The starting design was a 71-residue helical minibinder set against a nucleotidyltransferase family protein from Exiguobacterium.

Target sequence: MRLSEEEINQRLRDDLELQEMLTLVATLELPDWWMCAGYVRSIVWEENRYERPDIDIVYFDPIDLSEVTEKRHEGQLRRLSDVPWSVKNQARMHLINGLPPYKSAKDAISQFPETVTSIGVTKRPDFELYLPYGANDFADRIIRPTPAFQNDDDRYKIYRQRVIEKGWLTDPTFHVE

Starting binder: MKKYTSEEIKKLIEKLAEKVNKGIEFTEEDKEDLKIIAEYFIEKGILKKEGYNENLDFFLKLAIYWGISKQ

The predicted pose of the binder on its target:
């Protein structure tokens, strides 16, 4: 059976560990927050998620750009949980990555290196899936760069390095572009 | 030392969430089910053991969020 966006949504809604983690993050009431990237992808693909060390939380607070506040949010989660949280304010990322400022957490997620890494979920209070490039690359196990990484030589090199590091290039179940 | 499956834990959560949504008070059996749910998440590394003891209200919020997120 070919994965659809509805089936991805249902698989994520049915994942007990994910839903508990989202409930924990929701208690912080972070502005425009999402859990995203590799952990969420691993659930969609039913991969071993315990070999992936980071649980990526992004939020968007253009008023308080300080790294101290990011670390305070991480500390709040670590009081409740031993999960390897990574909490990043996407409103400050332009100070680090040299790109134009993001407009929202969704904007940041849509500019991740691969289309299958550009996936986010939130719970405020209702569960919501953000899947800007649709389900087809998940369904067909296609590894391709997002436009942000396709059309810039330096970013395309980063995408290629990531494809190697994640083992996608040598795994015949994936189609790498 | 009984091991619960994720499906068994999901059923316990749904039962408790329904009670919270309807304003029904927890029985002693329901409180034991909360402990079972907490132990499952502690074993998975998602919830700290210390957090459970200090956050009983948190588990009520869990039941509410789970009930709200259905369909």

Every structure and effect on binding described here came from a computational prediction, and none was measured.

The binder sat mainly along one target helix. Its Ile9, Tyr40, Phe41 and Trp66 gathered around the target's Leu16, while its Phe58, Leu62 and Tyr65 covered the target's Thr23, Leu24 and Thr27. A binder loop carrying Ile46 and Lys48 ran beside target residues Leu80 to Asp82. Binder lysines 10, 44 and 48 formed salt bridges with the target's Asp14, Glu17 and Asp82, respectively. This design was the first parent sequence, the running best from which each candidate was made and against which it was judged.

## Candidate 1: Helices 3 and 4

Gly51Val + Tyr65Arg + Trp66Leu gave a predicted gain and became the parent sequence. In helix 3, Gly51 had made no lasting contact, whereas valine offered a nonpolar side chain to the target's Leu80. In helix 4, Arg65 stayed against the target's Thr23 but gave up Pro125, and Leu66 lay on the target's Gln19 and Glu20, where tryptophan had touched Leu16 and Gln19. The binder's Gly45 also gained a backbone hydrogen bond with the target's Asp82. The new packing may have helped, but no single change could be credited.

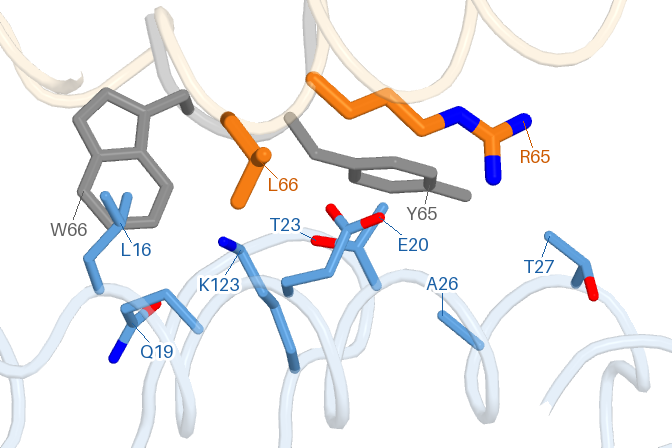
Trp66Leu and Tyr65Arg near target residues Gln19, Glu20 and Thr23, with old side chains in gray, new ones in orange and the target's in blue. Here and below, any dashes link polar atoms that lie close in one sampled model; the text goes by what most predictions agree on, which may be fewer bonds.

## Candidate 2: The end of helix 4

Lys70Leu produced a large predicted gain and was carried forward. Lysine had found no stable partner, but leucine rested against the target's Gln19, whose side chain offers methylene groups beneath its polar tip. Elsewhere, the binder's Leu47, Leu62 and Ser69 picked up contacts with the target's Leu24, Glu20 and Lys123, respectively, although hydrogen bonds to the target's Arg52 and Arg78 disappeared. Leucine may have helped the whole helix settle into place.

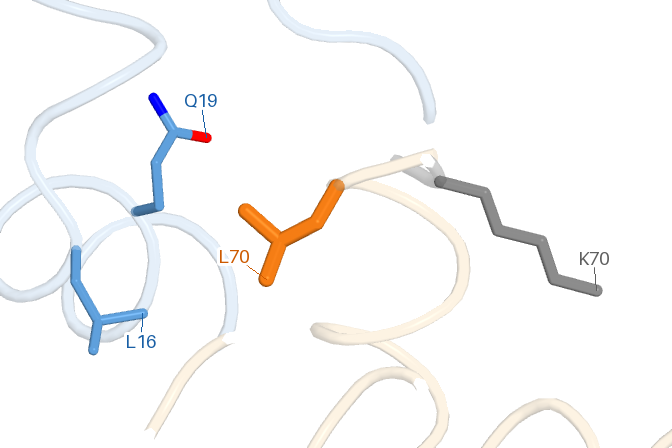
Lys70Leu beside the target's Leu16 and Gln19, with the old binder laid onto the new pose.

## Candidate 3: Positions 51, 65 and 70

Val51Ile + Arg65Glu + Leu70Gln led to a large predicted loss. Ile51 still met the target's Leu80. However, Glu65 only grazed the target's Thr23, where arginine had lain across Thr23 and Ala26, and Gln70 merely brushed the target's Arg13 and Gln19. Looser packing along helix 4 was a plausible cause, and the parent sequence stayed.

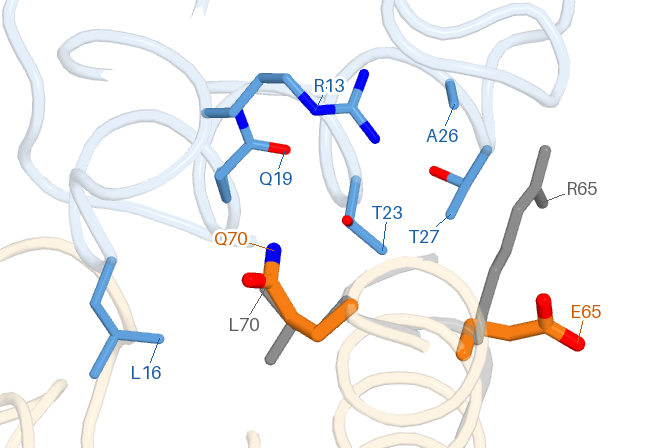
Leu70Gln and Arg65Glu with the target's Arg13, Gln19, Thr23 and Ala26.

## Candidate 4: The loop and position 62

With Gly45Met + Ile46Met + Leu62Thr came a large predicted loss. The binder could not be placed reliably, so only the old contacts offered clues. Gly45 had bonded to the backbone of the target's Asp82, Ile46 had nestled among the target's Glu17, Glu20 and Met21, and Leu62 had covered its Glu20, Thr23 and Leu24. Glycine allows backbone angles that other residues resist, so a distorted loop was one possibility.

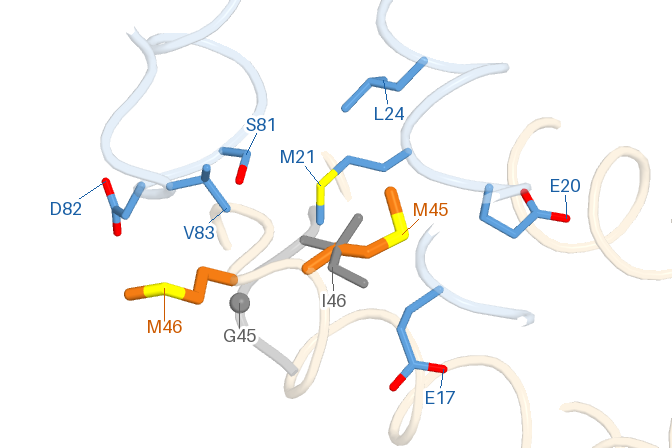
Ile46Met and Gly45Met near the target's Glu17, Met21, Ser81 and Asp82.

## Candidate 5: Helices 1 and 4

The result of Ser6Lys + Leu62Glu + Leu66Trp was a large predicted loss. Lys6 touched the target's Leu16, as serine had. Glu62 lost the target's Leu24 and brought a negative charge close to its Glu20, a likely source of repulsion. Trp66 hydrogen-bonded to that glutamate but did not reproduce leucine's packing. The binder's Lys44 also lost its salt bridge, while its Lys10 regained one.

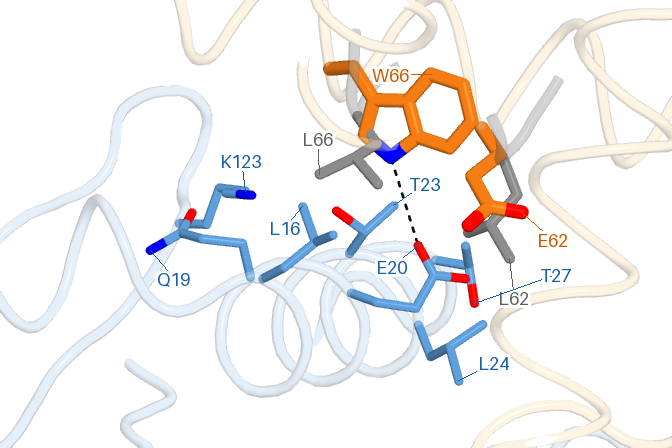
Leu62Glu and Leu66Trp around the target's Gln19, Glu20, Thr23 and Leu24.

## Candidate 6: Position 44

Lys44Arg left predicted binding essentially unchanged, and the parent sequence kept its lysine. From the end of helix 2, either side chain lay against the target's Glu17 and formed a salt bridge with it. Both are long and positively charged, which seemed to be enough here.

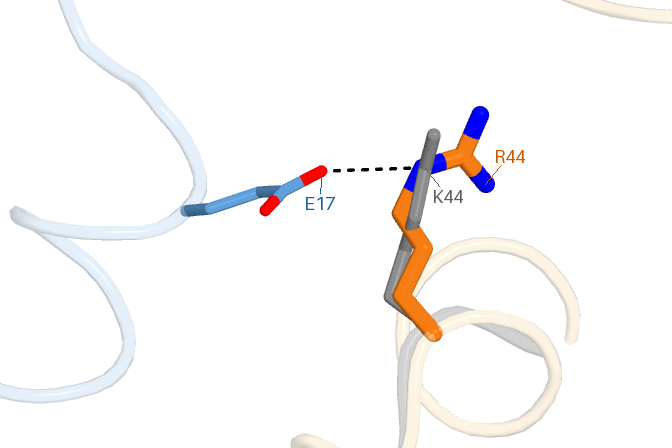
Lys44Arg beside the target's Glu17.

## Candidate 7: Positions 45, 58 and 69

Gly45Asp + Phe58Tyr + Ser69Tyr brought a large predicted loss, with no dependable binding arrangement. In the parent sequence, Gly45 had bonded to the target's Asp82, Phe58 had covered its Leu24, Thr27 and Leu80, and Ser69 had hydrogen-bonded to its Lys123. An acid beside an acid, a hydroxyl in a mostly nonpolar patch or a bulky ring replacing serine could each have been responsible.

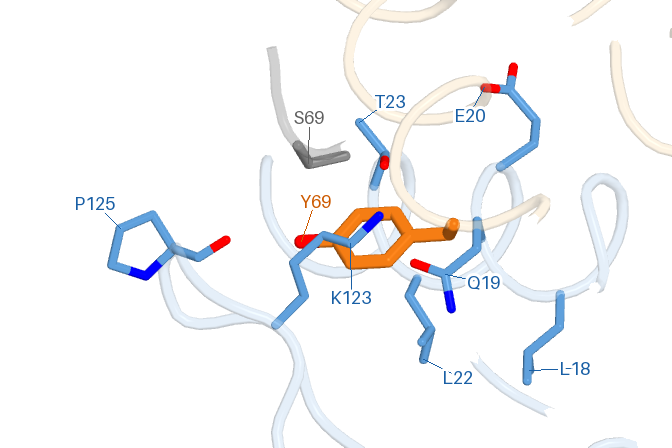
Ser69Tyr near the target's Gln19, Leu22, Lys123 and Pro125, with the variant laid onto the earlier design's pose.

## Candidate 8: Position 48

Lys48Asn registered a predicted loss. This loop residue kept its backbone hydrogen bond with the target's Leu80, but its salt bridge to the target's Asp82 became an ordinary hydrogen bond, and it no longer packed against Arg79 or Asp82. The binder's neighboring Leu47 also left the target's Leu24. Lysine's reach and charge probably both mattered.

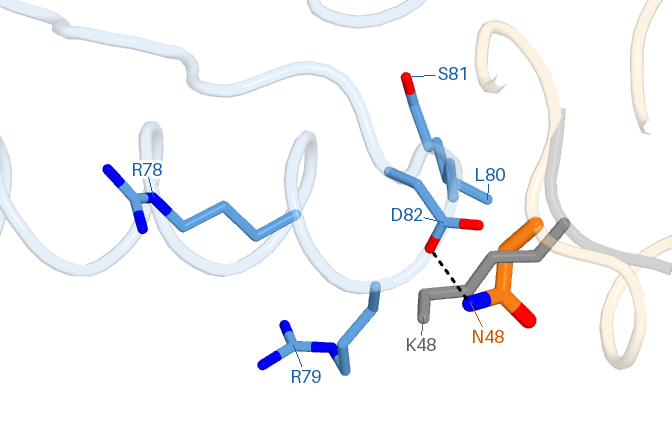
Lys48Asn alongside target residues Arg78 to Asp82.

## Candidate 9: The middle of helix 4

For Leu62Phe + Arg65Lys + Leu66Glu, the outcome was a large predicted loss. Phe62 kept the target's Thr23 but traded Glu20 and Leu24 for Thr27, and Lys65 made no persistent contact. Glu66 gained a hydrogen bond to the target's Thr23 and a salt bridge to its Lys123, yet sat close to its negatively charged Glu20. Repulsion and lost packing, including around the target's Leu16, may have outweighed the new bonds.

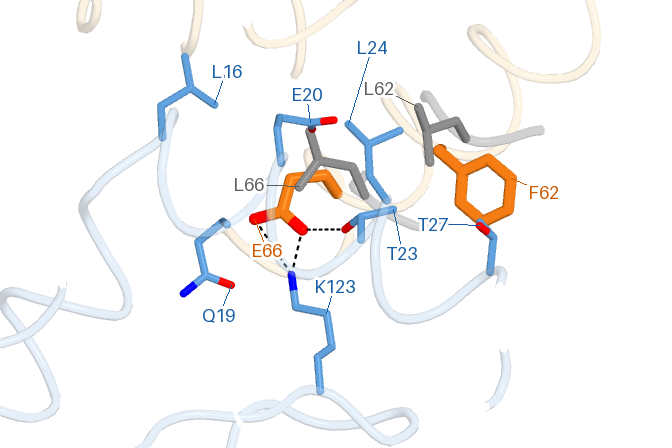
Leu66Glu and Leu62Phe with the target's Glu20, Thr23, Thr27 and Lys123.

## Candidate 10: Position 66

Leu66Gln caused a large predicted loss. Glutamine kept leucine's contacts with the target's Gln19 and Glu20, reached Leu16, and added hydrogen bonds to Thr23 and the target backbone, although the binder's Leu70 slipped off Gln19. The contacts alone did not explain so large a drop. One reading was that an amide pays to shed its water at an interface, and these bonds did not repay the cost.

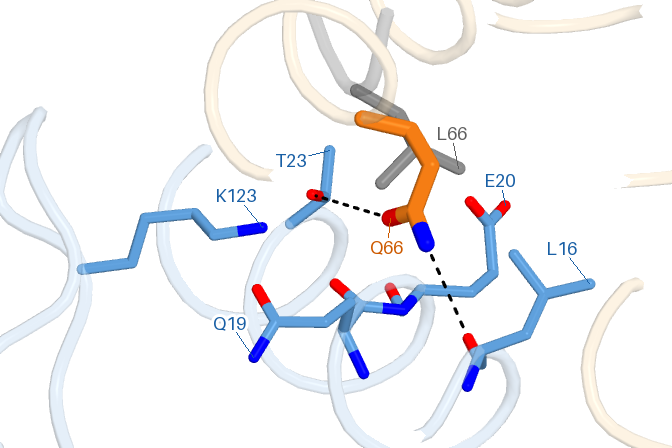
Leu66Gln among the target's Leu16, Gln19, Glu20 and Thr23.

## Candidate 11: Position 29

Glu29Gln made no appreciable difference to predicted binding and was not kept. Neither side chain engaged the target from this spot in helix 2, so removing the charge probably had little to disturb.

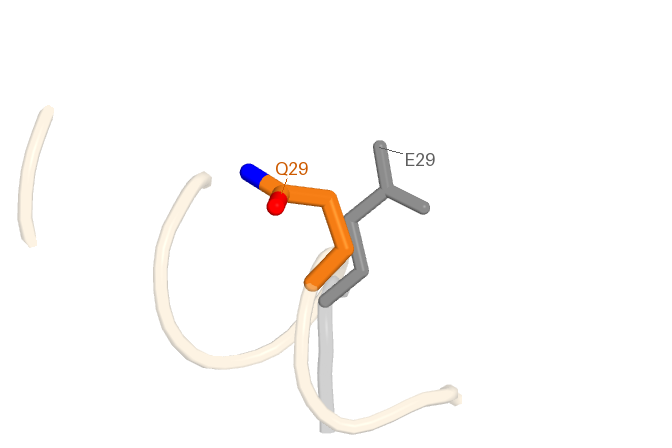
Glu29Gln, with no target residue close enough to be drawn.

## Candidate 12: Positions 48, 51 and 66

Lys48Arg + Val51Arg + Leu66Gln ended in a large predicted loss, and the binder's placement was too uncertain to read new contacts. Lys48 and Val51 had both leaned on the target's Leu80, where a charged replacement for valine might fit poorly. But Leu66Gln had already been costly alone, so neither arginine could be blamed.

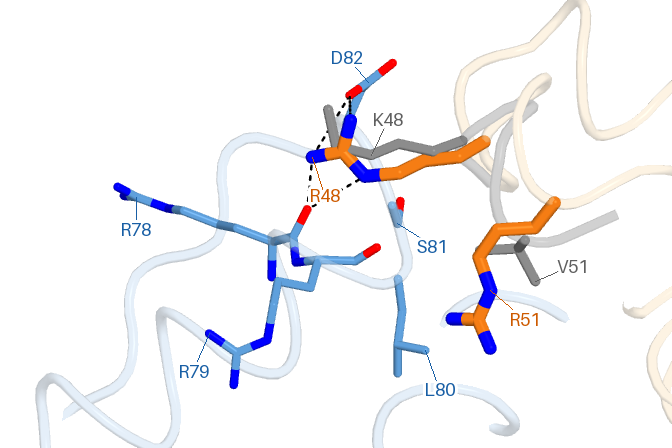
Lys48Arg and Val51Arg near the target's Arg79, Leu80 and Asp82.

## Candidate 13: The leucines of helix 4

Leu62Ala + Leu66Arg + Leu70Val showed a large predicted loss. Ala62 scarcely reached the target's Thr23, and Val70 lost hold of its Gln19. Arg66 formed a salt bridge with the target's Glu20 in place of leucine's packing. Complementary charge apparently could not make up for removing so much nonpolar surface.

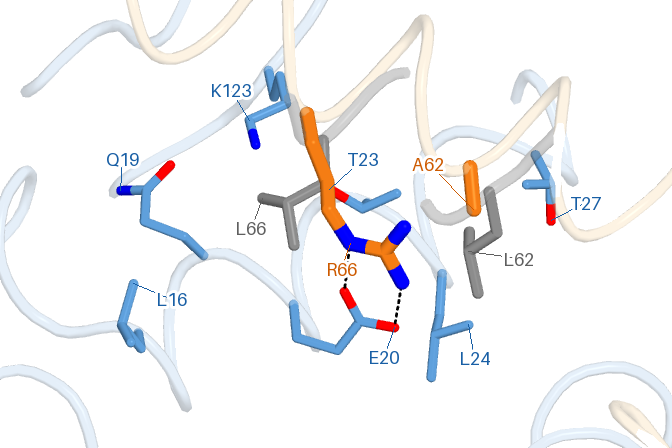
Leu66Arg and Leu62Ala facing the target's Gln19, Glu20, Thr23 and Leu24.

## Candidate 14: Position 58

Phe58Tyr resulted in a large predicted loss. The added hydroxyl hydrogen-bonded to the target's Thr27, and the ring stayed on its Leu80, but packing against Leu24 and Thr27 was gone. Accommodating the hydroxyl may have pulled the ring out of a snug hydrophobic site.

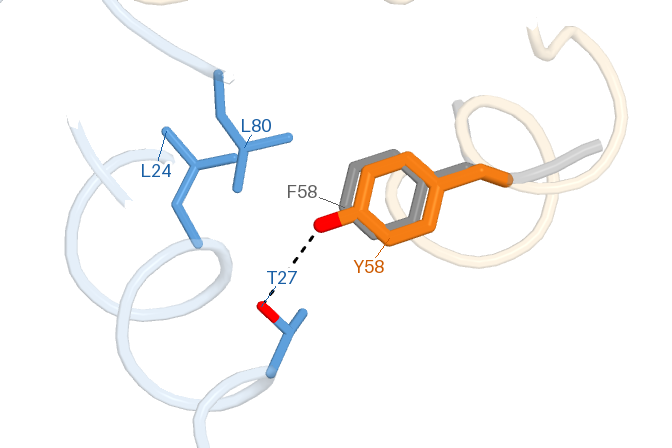
Phe58Tyr with the target's Leu24, Thr27 and Leu80.

## Candidate 15: Helices 1 and 2

Ile9Val + Glu14Leu + Lys31Glu yielded a predicted gain and became the parent sequence. Val9 kept isoleucine's contact with the target's Leu16, and the binder's Ile13 now joined it, perhaps because the smaller valine left room. Binder positions 14 and 31 had no regular target contact before or after, so any contribution from them was probably indirect. The three effects could not be separated.

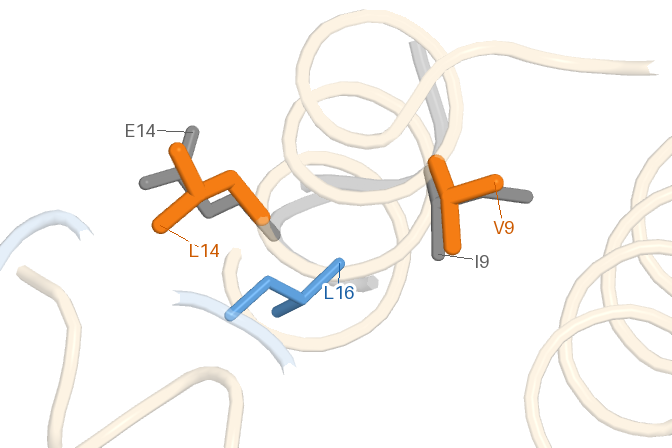
Ile9Val and Glu14Leu shown with the target's Leu16.

## The final design

Candidate 15 was the best overall, with a confidently modelled interface and a large predicted gain over the start. It carried Ile9Val + Glu14Leu + Lys31Glu + Gly51Val + Tyr65Arg + Trp66Leu + Lys70Leu.

Final binder: MKKYTSEEVKKLILKLAEKVNKGIEFTEEDEEDLKIIAEYFIEKGILKKEVYNENLDFFLKLAIRLGISLQ

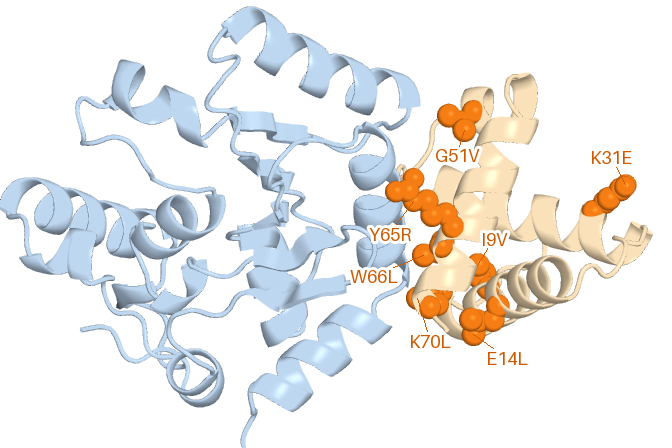
The final complex, with the target in pale blue, the binder in pale orange and side chains that differ from the start as orange spheres.

## What this target wanted

The predictions favored a nonpolar face on binder helix 4, with Phe58 and leucines at 62, 66 and 70 covering the target helix from Gln19 to Thr27. Single changes supported Phe58, Leu66 and Leu70, while Leu62 and the neighboring Arg65 were tested only in combinations. Much of this target surface is polar, yet it seemed to reward close packing more than extra hydrogen bonds.

In the binder loop, the predictions favored a long, positive side chain at 48, where lysine paired with the target's Asp82. At binder position 44, either lysine or arginine suited the target's Glu17. The best design also kept Gly45 and Ile46, placed Val51 on the target's Leu80, and surrounded the target's Leu16 with Val9, Ile13, Tyr40 and Phe41, though none of these was tested alone.

The clearest things to avoid, by these predictions, were glutamine at binder position 66, tyrosine at 58, lysine at 70 and asparagine at 48. Combined changes also cautioned against acids near the target's Glu20, smaller side chains in place of the helix 4 leucines, and replacing the loop glycine.